# Side-chain swaps in a minibinder against a dual specificity phosphatase

The target is a dual specificity protein phosphatase family protein from Betaproteobacteria.

Target sequence: MSLKTVIFMGRIEAEAEPARSDWAVISLSEWGSETAKLKDGWYAVLRQEFHDIDQEMPDEPYVLFSEDQAREMIRFVETVEANGIDGILVHCRAGISRSAAVAKWIAGRYDLPFPEGYSLYNKHVFRVLLSAENL

Starting minibinder: NNESREELFEMMAALVIVREERGLFDDELVEEIMKRFGFKTIMELVEEYEKVREELIREGKLRF

Structure prediction before any mutation:
């Protein structure tokens, strides 16, 4: 069984998206911010909170994407793929950096389309996912 | 109302500098830029980002 599609978008677009019972959602929010109000009916929703940073910022209150979050995300994706889910929607606030990194990782893992030349994905998120999947 | 090209460059440069030098992507500034300057797609913003980044490198205003 193979996952067929991964897409990424911003929060406003994700909230407007009609739910698909054969799709899962990975919903990314800023730490301490209001979570996305997704419509009912998605197969499953994983919610995580971390800031859009790509390195430790000592003495700053930013929360960096962690290995534990990556392992949880990988487990979620593997579980929904194993249950025959057709697609995964990933969103963050703007739909440009964090969600793109997760979507890029999923696309590479399952040989799915990803926009050619897209360069603005969060490099730290992508690297941590690649590292964690090898464990 | 459309804003001047100079204002777009200044706001994009702020976004680029903070991201490239400090590793922070400012979602709020991105949303403001897209709204104020009428970007219809994220690919339009991505293209502008890369253009401004290259210009800042040429001007010696980014540290790599």
């Amino acid at each position: 069984m193979s996952l067929k599609t991964v897409i990424f978008m911003g929060r406003i677009e994700a909230e407007a998206e009609p739910a698909r019972s054969d799709w899962a959602v990975i919903s990314l929010s800023e730490w301490g911010s209001e979570t996305a109000k997704l419509k009912d009916g998605w197969y499953a929703v994983l919610r995580q909170e971390f800031h859009d940073i790509d390195q430790e910022m000592p003495d700053e209150p930013y929360v960096l994407f962690s290995e534990d979050q990556a392992r949880e995300m990988i487990r979620f994706v593997e579980t929904v793929e194993a249950n025959g889910i057709d697609g995964i929607l990933v969103h963050c606030r703007a739909g440009i950096s964090r969600s793109a990194a997760v979507a890029k990782w999923i696309a590479g893992r399952y040989d799915l389309p990803f926009p050619e030349g897209y360069s603005l994905y969060n490099k730290h998120v992508f690297r941590v996912l690649l590292s964690a999947e090898n464990l | 109302n459309n804003e001047s090209r100079e204002e777009l460059f200044e706001m994009m440069a702020a976004l680029v500098i903070v991201r490239e030098e400090r590793g922070l992507f400012d979602d709020e500034l991105v949303e403001e830029i897209m709204k104020r300057f009428g970007f219809k797609t994220i690919m339009e913003l991505v293209e502008e980002y890369e253009k401004v980044r290259e210009e800042l490198i040429r001007e010696g205003k980014l540290r790599f």

All structures and binding outcomes here were computed, and none were measured experimentally.

## Y49F

Tyr49, in the binder's third helix, rested against the target's Leu120. Removing its hydroxyl with Y49F was predicted to impair binding, so the starting design remained the running best. Phenylalanine still touched Leu120, and the contacts did not explain the loss.

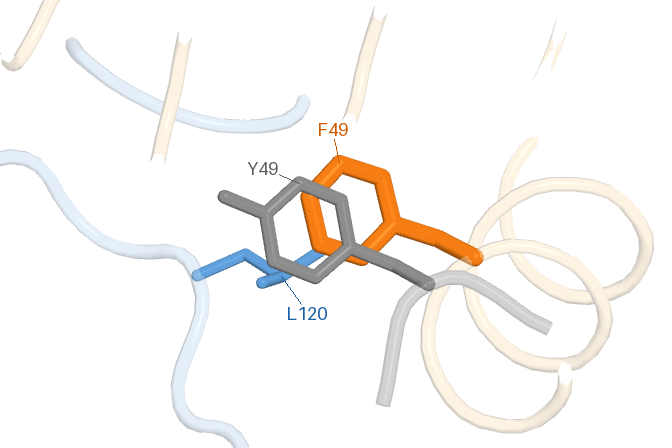
Y49F beside target Leu120, with the old side chain in gray, the new one in orange and target residues in blue. The close-ups each come from a single predicted structure, whose polar contacts are dashed; only those that persist from model to model count as bonds in the text.

## L24M

This swap replaced Leu24, a binder loop residue nestled against the target's Ile53 and Tyr62. Computed binding went down, and the mutant was dropped. It could not be placed reliably on the target. Methionine is also hydrophobic, but its flexible, unbranched chain may have suited the patch less well.

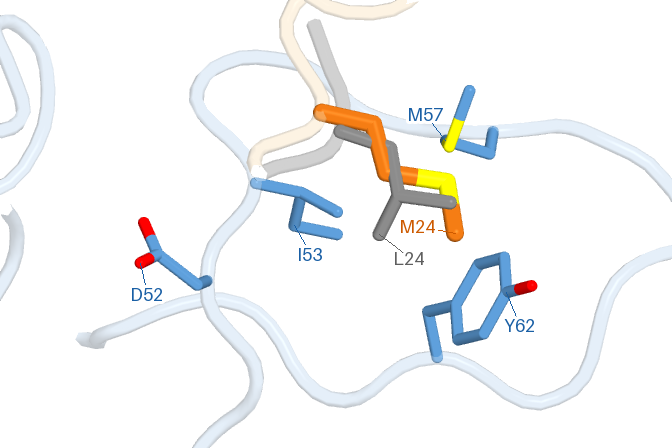
L24M with target Asp52, Ile53, Met57 and Tyr62.

## F25I/Y49H

The binder's Phe25 made a backbone hydrogen bond with target Asp52 and lay against Asp52, Ile96 and Ser97, while Tyr49 contacted target Leu120. Swapping both was predicted to be strongly deleterious, and neither change was kept.

No dependable binding mode emerged. Isoleucine lacks a flat aromatic face and histidine is smaller and more polar than tyrosine, so either could have weakened the packing.

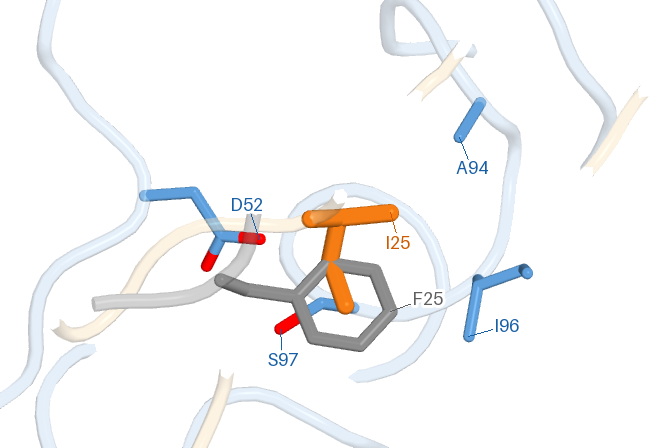
F25I with target Asp52, Ala94, Ile96 and Ser97.

## F39I

Phe39 sat in a binder loop with no lasting contact to the target. F39I was predicted to be neutral, leaving the running best unchanged. Isoleucine also stayed clear of the target, and a new contact between binder Leu45 and target Ile96 brought no evident benefit.

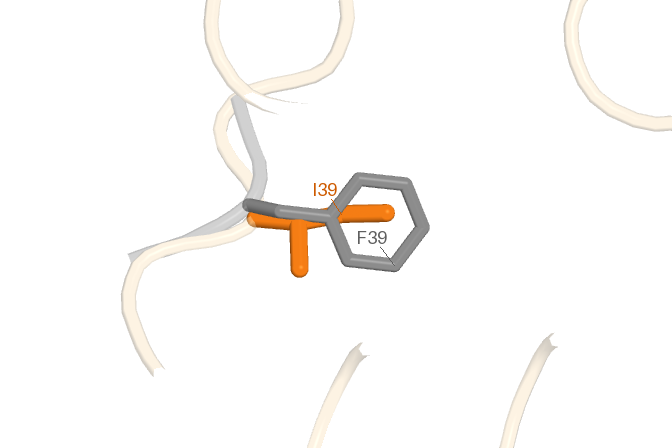
F39I, with no target residue close enough to draw.

## R22Y/V46L

Arg22, in the binder's first helix, formed a salt bridge with target Glu60 and a hydrogen bond from its backbone to Gln55. Val46, in the third helix, touched the target's Tyr118 and Leu120. With both swapped, computed binding fell sharply, and the mutant was discarded.

Its position on the target was uncertain. Tyrosine could not supply the salt bridge, and leucine may have crowded the space valine occupied, but the two effects could not be separated.

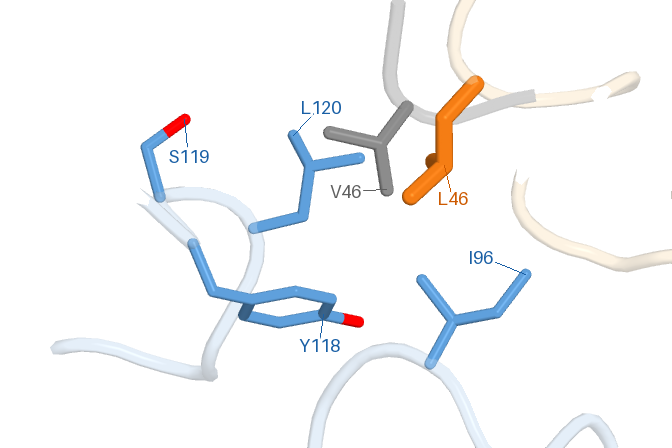
V46L with target Ile96, Tyr118, Ser119 and Leu120.

## R19E

From the first helix, binder Arg19 hydrogen-bonded to the target's Ser97 and the backbone of Tyr121. Reversing its charge was predicted to impair binding severely, so arginine stayed. The mutant had no reliable docked structure. Glutamate is shorter and accepts hydrogen bonds where arginine donates them, so it probably could not serve the same partners.

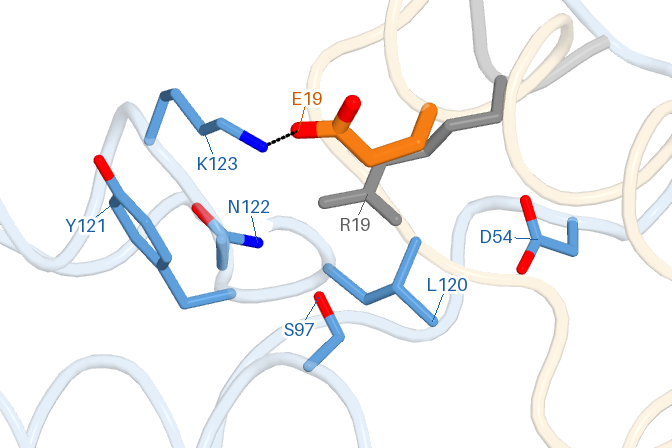
R19E with target Asp54, Ser97, Leu120, Tyr121, Asn122 and Lys123.

## E28D

Glu28, in the binder's second helix, only grazed the target's Arg93. Shortening it to aspartate was predicted to be beneficial, and this mutant became the running best.

Asp28 formed a salt bridge with Arg93, perhaps because the shorter chain held its carboxylate in a better position. That apparently outweighed the packing lost between binder Glu31 and Arg93, and between binder Met43 and target Tyr118.

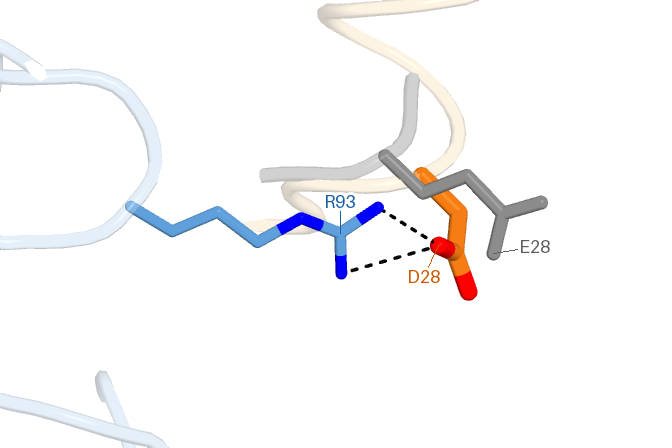
E28D beside target Arg93.

## E21S/F25I

Binder Glu21, in the first helix, brushed the target's Gln55, while Phe25 lay against target Asp52, Ile96 and Ser97. Computed binding dropped steeply for the pair of swaps, and the E28D design remained the running best.

The model found no convincing placement. Both mutants containing F25I had fared badly, which cast suspicion on the loss of the ring, although that swap was never tested alone.

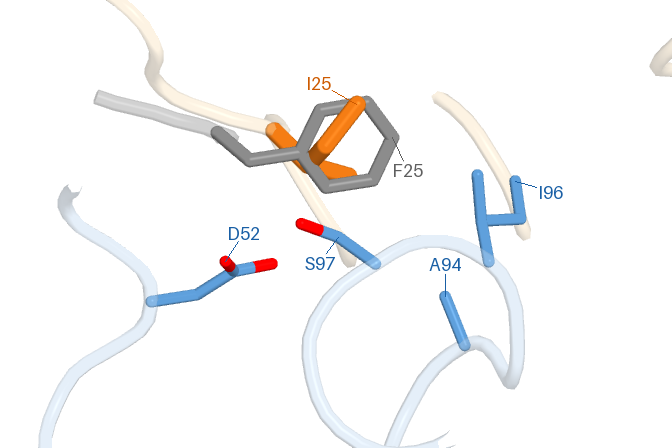
F25I with target Asp52, Ala94, Ile96 and Ser97.

## I42K

In the running best, Ile42 of the third helix contacted target Ile96. A lysine there was predicted to improve binding, and I42K was carried forward with E28D.

Lys42 lay along the target's Phe8, Ile96 and Tyr118 and hydrogen-bonded to the Phe8 backbone. Lysine probably suited the site because its hydrocarbon stem can pack while its amine reaches a carbonyl.

The rest of the interface shifted too. Binder Glu31, Met43 and Leu45 gained packing on target Arg93, Tyr118 and Ile96, respectively. Binder Arg19 lost its bond to the target's Tyr121 backbone, and Val46 lost contact with Ile96.

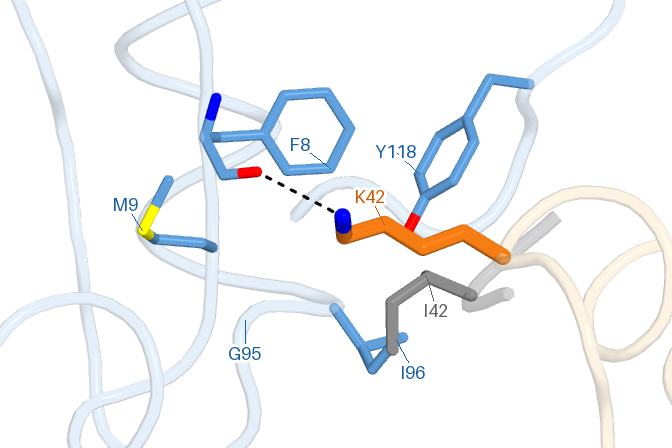
I42K with target Phe8, Met9, Gly95, Ile96 and Tyr118, the old binder being laid onto the new pose.

## D27R/D28Y

Asp27, in the binder's second helix, touched target Arg93 and formed a salt bridge with Arg98, though it also sat near the target's acidic Glu30 and Asp52. Binder Asp28 was paired with Arg93. Replacing both aspartates was predicted to be highly deleterious, and both were retained.

Arg27 gained a salt bridge to Glu30 but put positive charge beside Arg93 and Arg98, while Tyr28 hardly reached Arg93. Binder Arg19 also ended up near the target's like-charged Lys123. The likely lesson was that the arginines dominated this mixed patch, though neither swap could be blamed individually.

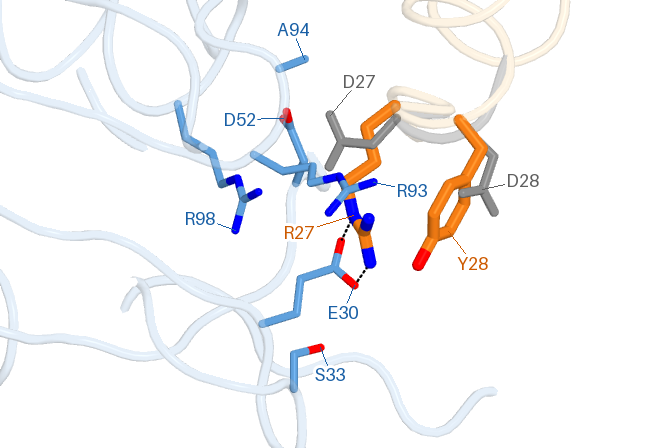
D27R/D28Y with target Glu30, Ser33, Asp52, Arg93, Ala94 and Arg98.

## L24V

Here the binder's Leu24, seated on target Ile53 and Tyr62, was swapped for a smaller branched residue. Computed binding went down a long way, and leucine was kept.

Val24 still touched both partners and added target Met57. Elsewhere, binder Val46 gained a contact with target Ile96 while Leu45 lost one. These changes did not explain so large a drop, but together with L24M the result suggested that leucine's particular shape mattered.

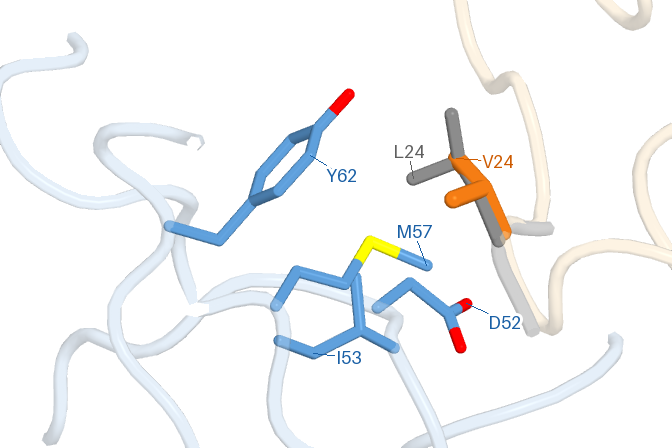
L24V with target Asp52, Ile53, Met57 and Tyr62.

## E31N/R53K

Glu31, in the binder's second helix, leaned on target Arg93 and formed a salt bridge with it. Binder Arg53, in the third helix, had no persistent target contact. Together the swaps were predicted to improve binding, and both joined the running best.

Asn31 gave up the salt bridge and settled against target Ala94, which binder Asp27 now touched as well. Lys53 stayed off the interface. A closer fit around Ala94 may have helped, but the gain could not be assigned to either swap.

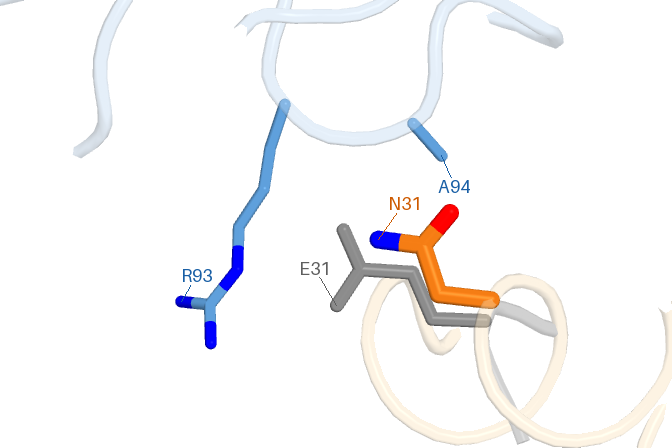
E31N with target Arg93 and Ala94.

## N2P

Asn2, at the start of the binder's first helix, did not engage the target. Computed binding was essentially unchanged with proline, and the swap was not adopted. Pro2 made no steady contact either, and helices generally tolerate proline in their first turn.

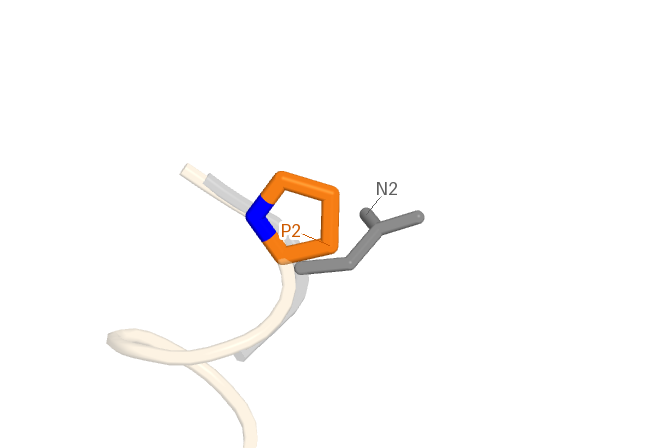
N2P, with no target residue near enough to show.

## D28S/K42R

Binder Asp28 held its salt bridge to target Arg93, and Lys42 hydrogen-bonded to the target's Phe8 backbone while packing on Phe8, Ile96 and Tyr118. This mutant was predicted to be deleterious and was set aside.

Ser28 offered Arg93 only a hydrogen bond. Arg42 kept the packing, exchanged the Phe8 backbone bond for one to target Gly95, and added a salt bridge with target Glu13. Meanwhile, binder Arg19 lost a hydrogen bond to the target's Leu120 backbone. Losing the charge at position 28 may have cost more than Arg42 returned, but neither swap was isolated.

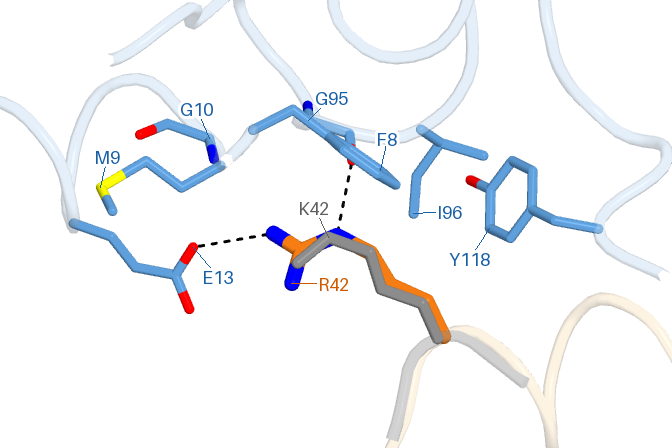
K42R with target Phe8, Met9, Gly10, Glu13, Gly95, Ile96 and Tyr118.

## V46F

The binder's Val46 sat against target Tyr118 and Leu120. Enlarging it to phenylalanine was predicted to impair binding heavily, so valine remained.

The ring spread across target Gly117, Tyr118, Ser119 and Leu120, and binder Arg19 regained its bond to the Tyr121 backbone. However, binder Met34, Met43 and Leu45 lost contact with target Ile96, Gly117 and Leu120, respectively. The extra bulk probably pushed neighboring side chains off the surface, a reading also consistent with the mutant containing V46L.

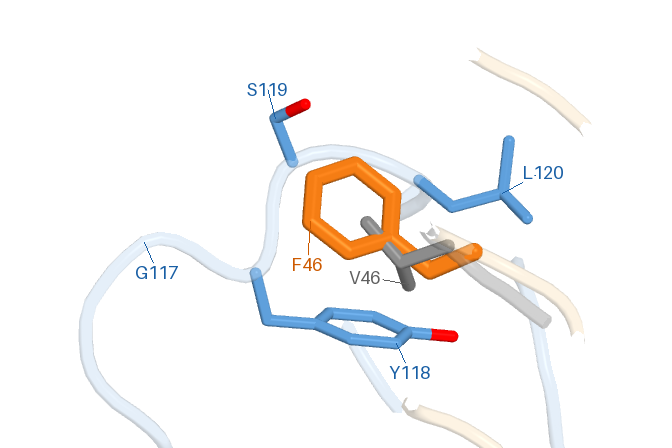
V46F with target Gly117, Tyr118, Ser119 and Leu120.

## R63K

Arg63, in the binder's C-terminal loop, had no steady partner on the target. R63K came out neutral in the prediction and was not carried forward. Lysine preserved the charge and likewise stayed out of the interface.

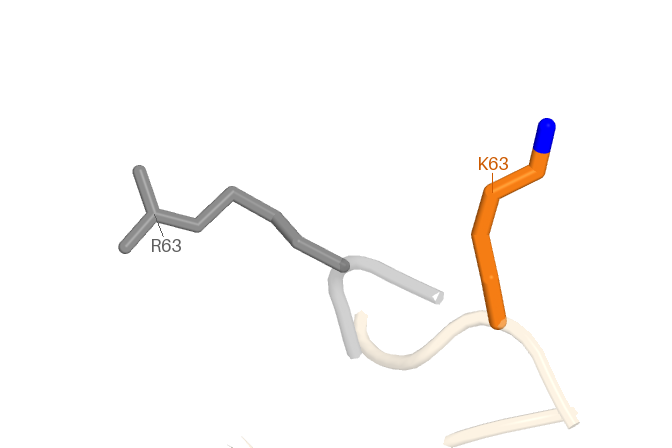
R63K, with the old binder laid onto the new pose and no target residue close enough to draw.

## I17R/N31E

Ile17, in the binder's first helix, made no lasting target contact, while Asn31 touched target Ala94. Swapping both left computed binding about level, and the running best stood.

Arg17 found no target partner. Glu31 recovered its packing and salt bridge with target Arg93, while binder Asp27 lost contact with Ala94. The two arrangements may have been roughly equivalent, which was a further reason not to credit Asn31 alone for the earlier gain.

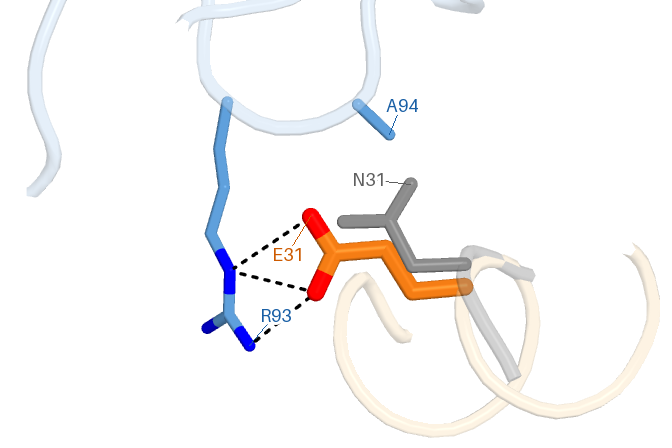
N31E with target Arg93 and Ala94.

## E32K

Binder Glu32 lay in the second helix without a stable contact to the target. The charge reversal was predicted to be neutral and was not kept. Lys32 made no such contact either, which probably explained why its charge mattered so little.

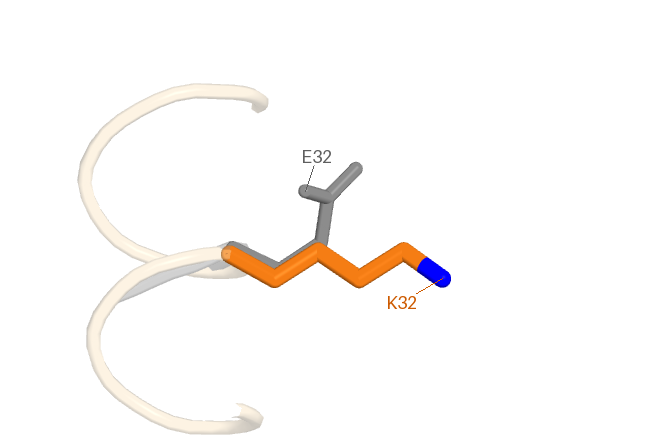
E32K, with no target residue within drawing range.

## The resulting design and the target's preferences

The best design overall carried E28D/E31N/I42K/R53K. It was predicted to bind far better than the starting minibinder, with a confidently modelled interface.

Final sequence: NNESREELFEMMAALVIVREERGLFDDDLVNEIMKRFGFKTKMELVEEYEKVKEELIREGKLRF

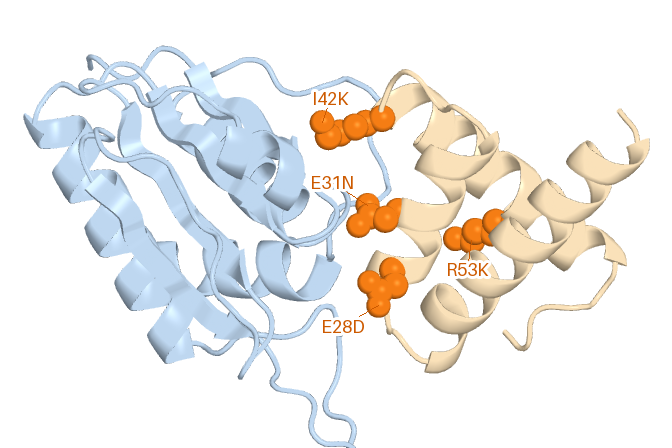
The whole final complex, with the target in pale blue, the binder in pale orange and side chains that differ from the start as orange spheres.

The predictions favored keeping the binder's first helix and following loop intact. Arg19 supplied hydrogen bonds to target Ser97 and the Leu120 backbone, and binder residues 22, 23 and 25 used their backbones to bond with target Gln55, Asp54 and Asp52. Position 24 favored leucine against target Ile53 and Tyr62, and position 25 appeared to need its aromatic ring against Ile96 and Ser97.

In the second helix, the predictions favored short acidic side chains at 27 and 28, facing the target's Arg98 and Arg93. Position 31 seemed to accept either asparagine or glutamate.

In the third helix, they favored lysine at 42 to combine packing with a bond to the target's Phe8 backbone, a compact valine at 46, and tyrosine at 49 against target Leu120. Binder Met34, Met43 and Leu45 completed the packing around target Ile96, Tyr118 and Leu120, and Glu50 hydrogen-bonded to target Ser119, although none of these was varied.

The predictions argued against an acid at 19, methionine or valine at 24, removing the acids at 27 and 28, and added bulk at 46. Single swaps away from the interface, at 2, 32, 39 and 63, made little difference to computed binding.